Q: What are the target and the starting design, and how do they sit together?

A: The target is the CRISPR type III-B/RAMP module-associated protein Cmr5 from Nocardiopsis, possibly a single domain of it. All structures and effects here are predicted, and none is measured.

Target: MSTAKRLDNQMAGLAYQILQPGFTLEVRTRMRQLPARLRGGGLAATYAFILSHSGQANAVEKAYTRLAEVIARYVAEHRLIPDGPEQMDPYLFLEQLSKSKMTPTTYTRISLRVEALAGWMSRLSDALEPQSDQGGDRGQE

Starting 76-residue minibinder: NDEEDYFKVLFKFEGFGNPERFERSFKRMIDQLEYNAKRASPKRRKIYKKIIKLVKRIYRNMKKFAREARRRRRRR

Predicted complex (target, then binder):
Amino acid sequence: MSTAKRLDNQMAGLAYQILQPGFTLEVRTRMRQLPARLRGGGLAATYAFILSHSGQANAVEKAYTRLAEVIARYVAEHRLIPDGPEQMDPYLFLEQLSKSKMTPTTYTRISLRVEALAGWMSRLSDALEPQSDQGGDRGQE
Amino acid sequence: NDEEDYFKVLFKFEGFGNPERFERSFKRMIDQLEYNAKRASPKRRKIYKKIIKLVKRIYRNMKKFAREARRRRRRR
């Protein structure tokens, strides 16, 4: 089995499980945008942007919250941070990135893995039907 | 080339090649967060302040590591 095929199987299964609950049009839109945002702004800036826009007040805030949670859970579940927490909420993840022990090598590895996750979420979001029709224009960035 | 890929990722994420540009890009991001915090509700402002503190720390740590990496490459 090739490395690309093995990664495809692992990411598709995990992403499918993560995406099913609460997959809205707003989530799909943000997942489609995420790979380009990561390439352009990098992990720290992109995650800070996502987290600063996250919340529960409306569908867009919930979508950013979902993205932040999926990323933090992925990093924790895959043990990407040496001696890091086994479970992380988004704020704890950002805090881990800010620790003086966070080396450029570990940061870079996390960045590459999160970019791969973002690519899978973007592809999966094209295949999944959004769960709710929010109606009207919800164009908060 | 693992070393080249590493520096591309680091400099892309934290600014690239020019310390003044790197610092301006970071400042621009922080200024935007602070501007939004000022206009936010008291509850959201606390969230912004926490995020700003953490982002500043990330930047300072990466800048420190970049300086040390340059020193090690020049050391003989």

The binder's third helix makes most of the contacts, laying Ile51, Leu54, Ile58 and Met62 against the target's helices, with Arg44 and Asn61 adding hydrogen bonds. This design is the first baseline.

Q: How does Glu14Asp with Ile51Met rate for binding?

A: Very harmful, most likely. No reliable binding pose emerges. In the baseline, binder Glu14 on the first helix only grazes target Tyr107, while Ile51 nestles among target Ala48, Leu51, Ser52, Tyr91 and Leu94. Flexible methionine may fit there poorly, though neither mutation is isolated.

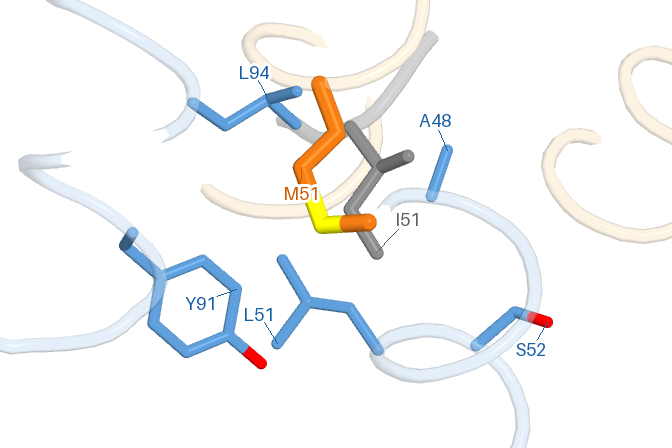
Ile51Met, with the old side chain gray, the new one orange, and target Ala48, Leu51, Ser52, Tyr91 and Leu94 blue. The close-ups each come from a single predicted structure, whose polar contacts are dashed; some don't hold up in repeat predictions, and the text doesn't count them.

Q: Does Met29Glu with Arg44Lys compromise recognition of Cmr5?

A: Yes, predicted recognition suffers. On the binder's second helix, Met29 rests against target Ala45, which glutamate hardly reaches. Lys44 keeps the salt bridge to target Glu61 but lacks arginine's hydrogen bonds to the backbone of target Ser52 and Ser54. Either loss could matter.

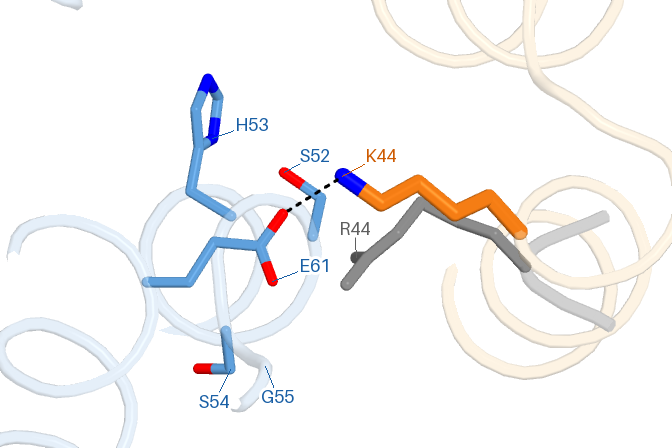
Arg44Lys beside target Ser52, Ser54 and Glu61.

Q: Is Arg44Ser a gain, a loss or neutral?

A: A predicted loss. Serine makes no lasting contact, and the binder shifts. It is uncharged and presumably too short to replace arginine's salt bridge and hydrogen bonds.

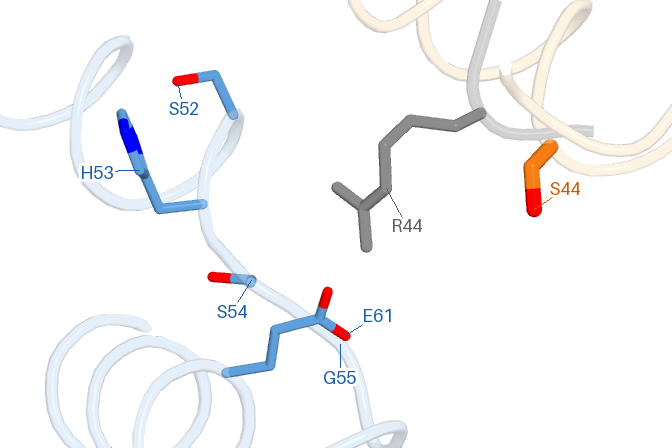
Arg44Ser near target Ser52, Ser54 and Glu61.

Q: Can Lys50Val with Ile58Pro out-bind the baseline?

A: No, it is predicted to fall far short, with no dependable pose. In the baseline, binder Lys50 leans on target Tyr91, and Ile58 on target Ala44, Leu97 and Ser98. Proline may disrupt the main binding helix, although valine could contribute.

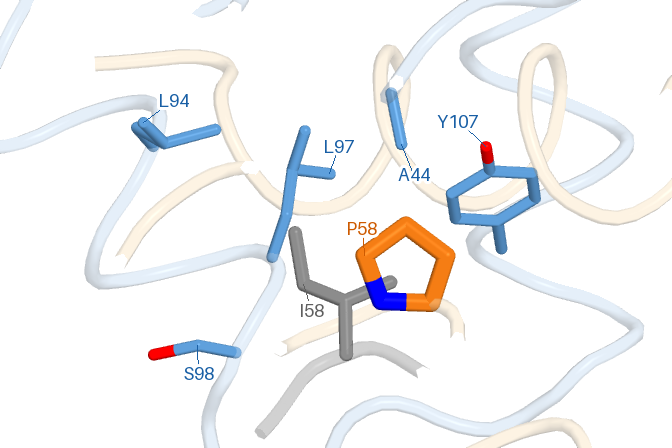
Ile58Pro overlaid on the baseline pose, near target Ala44, Leu97 and Ser98.

Q: How would you rate Leu10Tyr?

A: Neutral, most likely. Leu10, on the binder's first helix, just brushes target Pro104, and tyrosine finds no steady partner, so little seems to be at stake. The baseline stays.

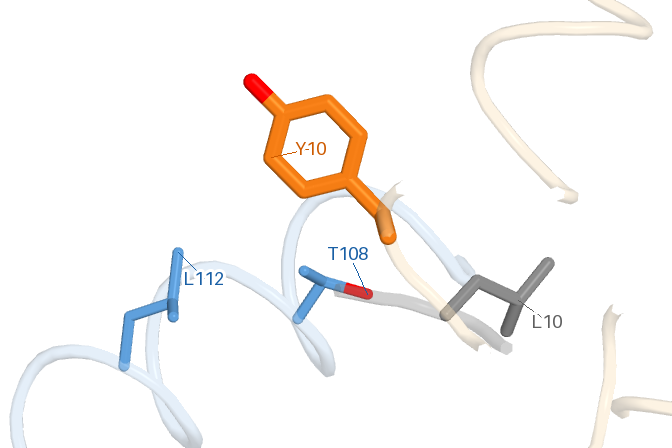
Leu10Tyr near target Thr108 and Leu112, with the old binder overlaid on the new pose.

Q: Is recognition compromised by Lys50Asp with Ile51Phe?

A: Yes, severely: the prediction yields no credible pose. Phenylalanine may crowd the niche that binder Ile51 fills, while aspartate lacks the long chain that Lys50 lays on target Tyr91. Their effects cannot be separated.

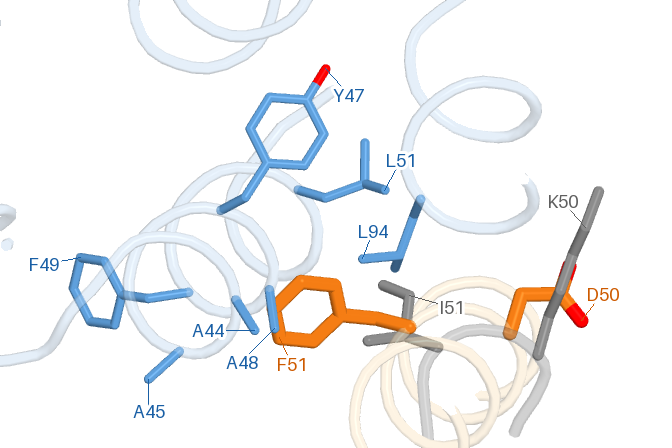
Ile51Phe and Lys50Asp overlaid on the baseline pose, near target Ala48, Phe49, Leu51 and Leu94.

Q: Which label fits Tyr6Arg with Leu54Phe: gain, loss or neutral?

A: Neutral, as predicted, so the baseline stands. The pose moves, and binder position 6 loses target Thr108. Phe54 touches target Leu94, Glu95 and Ser98 just as leucine does, suggesting room for a larger hydrophobic group.

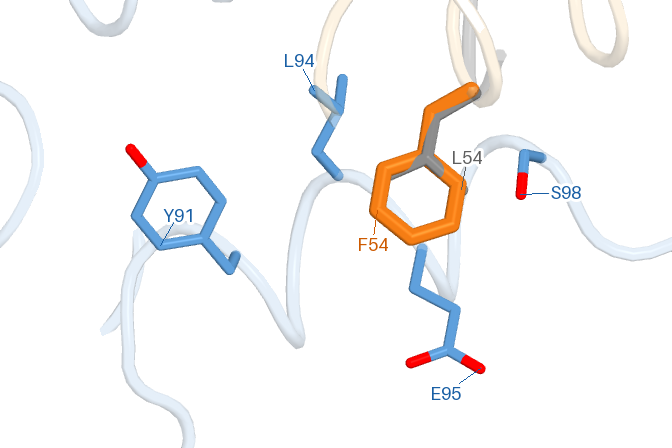
Leu54Phe against target Leu94, Glu95 and Ser98.

Q: Can Arg44Ser with Lys50Arg beat the baseline?

A: No, predicted binding is weaker. Serine again gives up the polar contacts of binder Arg44, and the pose shifts. Arg50 skims target Glu95 instead of resting on Tyr91, apparently too little to compensate.

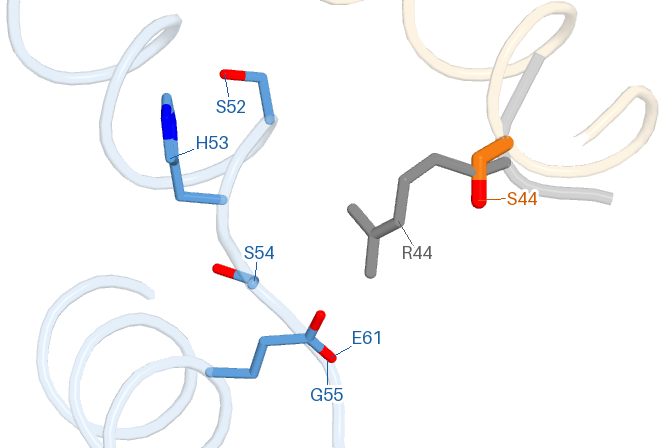
Arg44Ser alongside target Ser52, Ser54 and Glu61.

Q: How does Met62Glu rate?

A: Very harmful, most likely, leaving no trustworthy pose. Binder Met62 lies against target Pro104 and Tyr107. Burying a charge against those rings would probably cost it its surrounding water without supplying a partner.

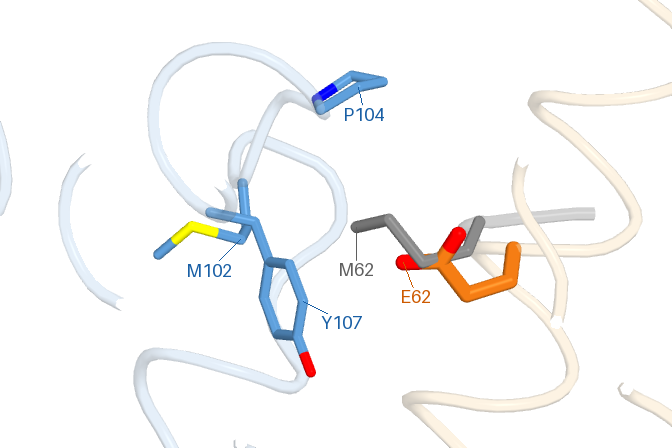
Met62Glu near target Met102, Pro104 and Tyr107.

Q: Does Phe13Leu with Ile58Val compromise recognition?

A: Yes, predicted recognition declines. Binder position 13, on the first helix, loses target Gly42. Val58 retains isoleucine's partners but may fill the space less well. A new contact between binder Phe65 and target Met102 does not appear to offset the smaller side chains.

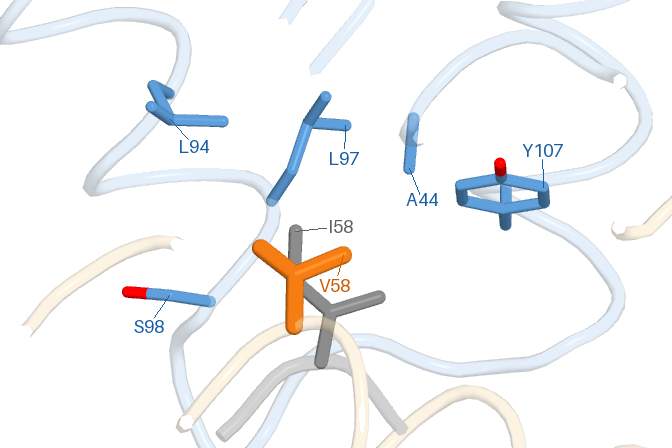
Ile58Val facing target Ala44, Leu97 and Ser98.

Q: Gain, loss or neutral for Ile47Lys?

A: A predicted gain, and it becomes the baseline. Isoleucine on the binder's third helix touches target Tyr91. Lysine instead lies along target Ser52 and hydrogen-bonds to Ser54 and the backbone of Leu51 and Ser54. Binder Arg44 gives up its backbone bonds, so lysine seems to take over this helix end, where exposed carbonyls suit a positive group.

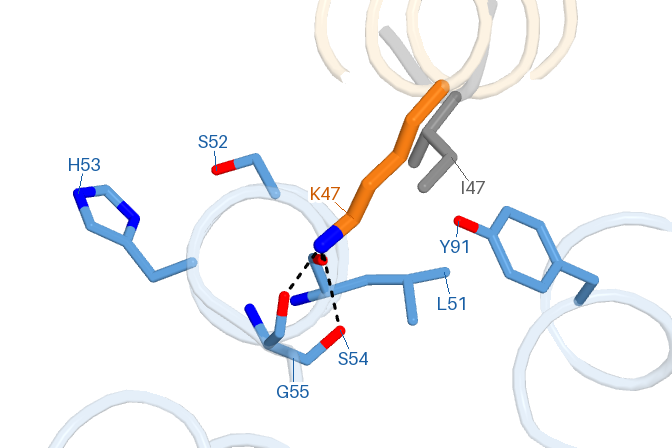
Ile47Lys among target Leu51, Ser52, Ser54 and Tyr91.

Q: Can Lys50Leu with Ile51Asp out-bind this baseline?

A: No, it is expected to bind far worse, and no convincing pose forms. Aspartate would put a charge in the largely nonpolar niche of binder Ile51. That is the likelier cause, though replacing Lys50 beside target Tyr91 may also hurt.

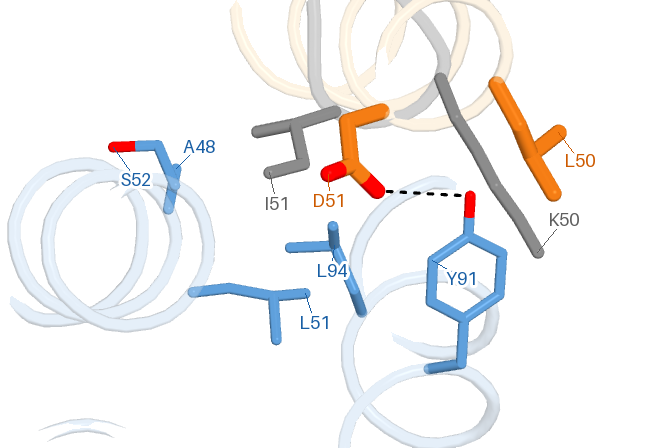
Ile51Asp and Lys50Leu near target Ala48, Leu51, Ser52 and Tyr91.

Q: What rating does Val9Asn with Asn61His get?

A: Harmful, most likely. Position 9 on the binder's first helix lets go of target Thr108. His61 keeps asparagine's hydrogen bond to the backbone of target Ser98 and touches Ser100, but loses the bond to Lys99. Asparagine's compact amide may suit this loop better.

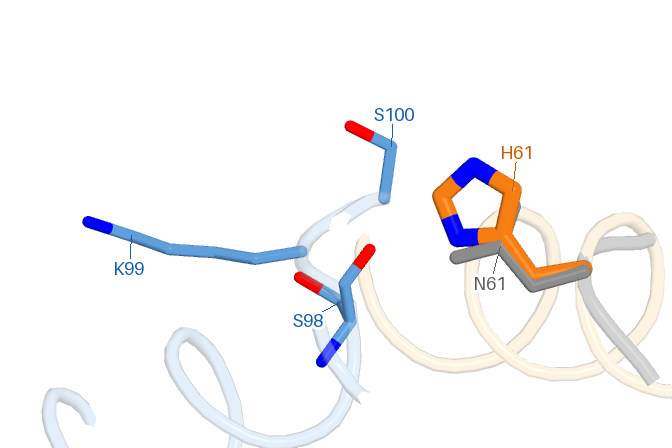
Asn61His beside target Ser98, Lys99 and Ser100.

Q: Does Val9Glu with Phe26Leu compromise recognition?

A: No, predicted recognition improves, and both mutations join the baseline. Glu9 also gives up target Thr108, so that contact looks dispensable. On the binder's second helix, Leu26 reaches target Ala44 and Ala45, where phenylalanine meets only Ala44. Leucine may fit these small residues better, but shares the credit.

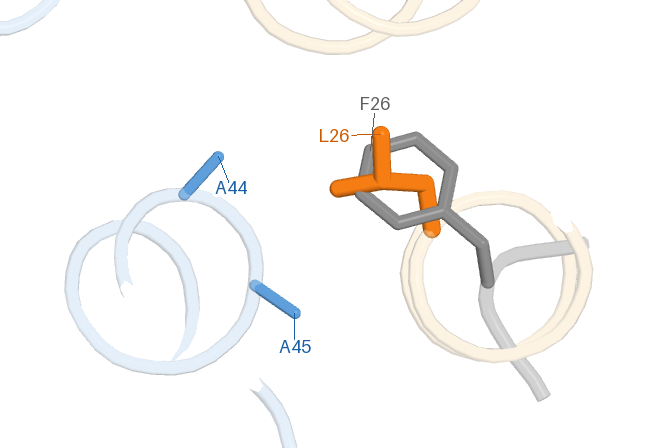
Phe26Leu against target Ala44 and Ala45.

Q: How would you label Glu14Asp with Leu26Phe?

A: A predicted loss. Binder Glu14 now touches target Gly42 and hydrogen-bonds to the Leu43 backbone; the shorter aspartate instead touches target Tyr107 and bonds to Ser111. Restoring Phe26 costs the target Ala45 contact, which binder Met29 also loses. This fits a preference for leucine without proving it.

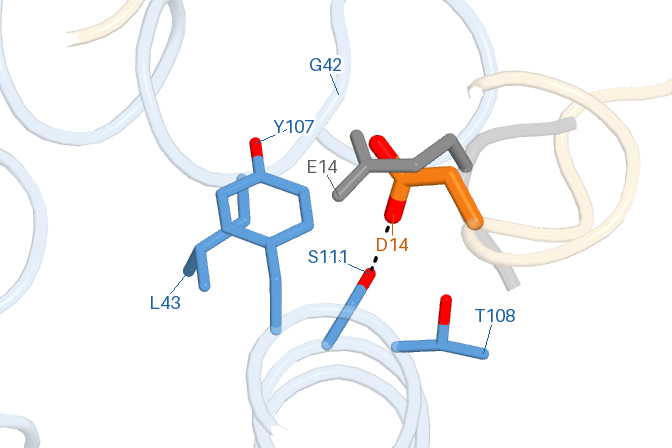
Glu14Asp near target Gly42, Leu43, Tyr107 and Ser111, with the old binder overlaid on the new pose.

Q: Can Lys12Tyr with Phe22Ile out-bind the baseline?

A: Yes, it is predicted to, and both are kept. Binder Lys12 has no steady partner, whereas tyrosine rests on target Pro104, a good surface for an aromatic ring. Ile22 preserves phenylalanine's contact with target Tyr107. Binder Glu4 and Phe7 gain target Thr105, and Phe7 also gains Thr108, suggesting a better-seated first helix. Neither mutation is isolated.

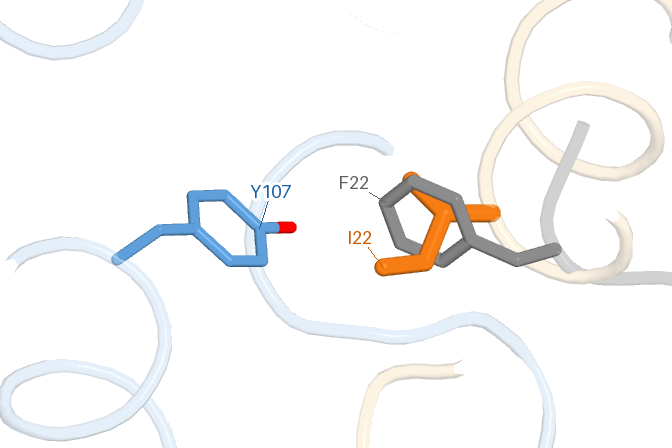
Phe22Ile beside target Tyr107.

Q: Which design is best overall?

A: The one carrying Val9Glu, Lys12Tyr, Phe22Ile, Phe26Leu and Ile47Lys. It is predicted to bind far better than the start, with a confidently modelled interface.

Final sequence: NDEEDYFKELFYFEGFGNPERIERSLKRMIDQLEYNAKRASPKRRKKYKKIIKLVKRIYRNMKKFAREARRRRRRR

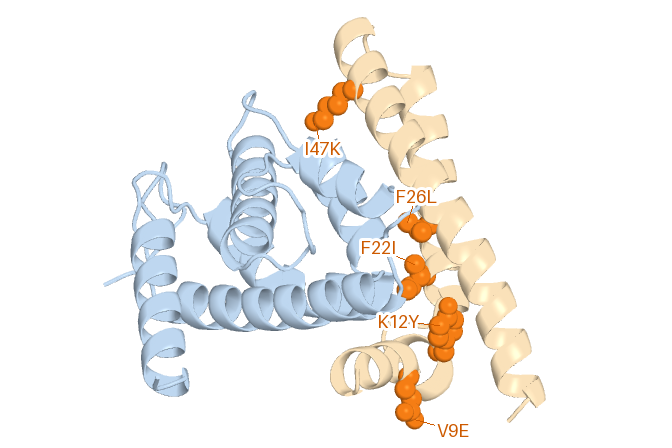
The final complex, with the target pale blue, the binder pale orange and the mutated side chains as orange spheres.

Q: What does this target want from a binder?

A: The predictions favor a hydrophobic stripe on the binder's third helix: isoleucine at 51 and 58, leucine or perhaps phenylalanine at 54, and methionine at 62. Polar anchors flank it, with Lys47 bonding around target Ser54, Arg44 pairing with target Glu61, and Asn61 holding the backbone of target Ser98 and Lys99.

They also favor nonpolar support from the rest of the binder. Leu26 covers target Ala44 and Ala45, while Phe7, Phe11, Tyr12, Phe16 and Ile22 line the target helix from Pro104 to Glu115.

The clearest things to avoid are a negative charge at binder position 62 and, in the starting design, serine at 44. Candidates that replace Ile51 or put proline at 58 are also predicted to fare very badly, though each carries a second mutation.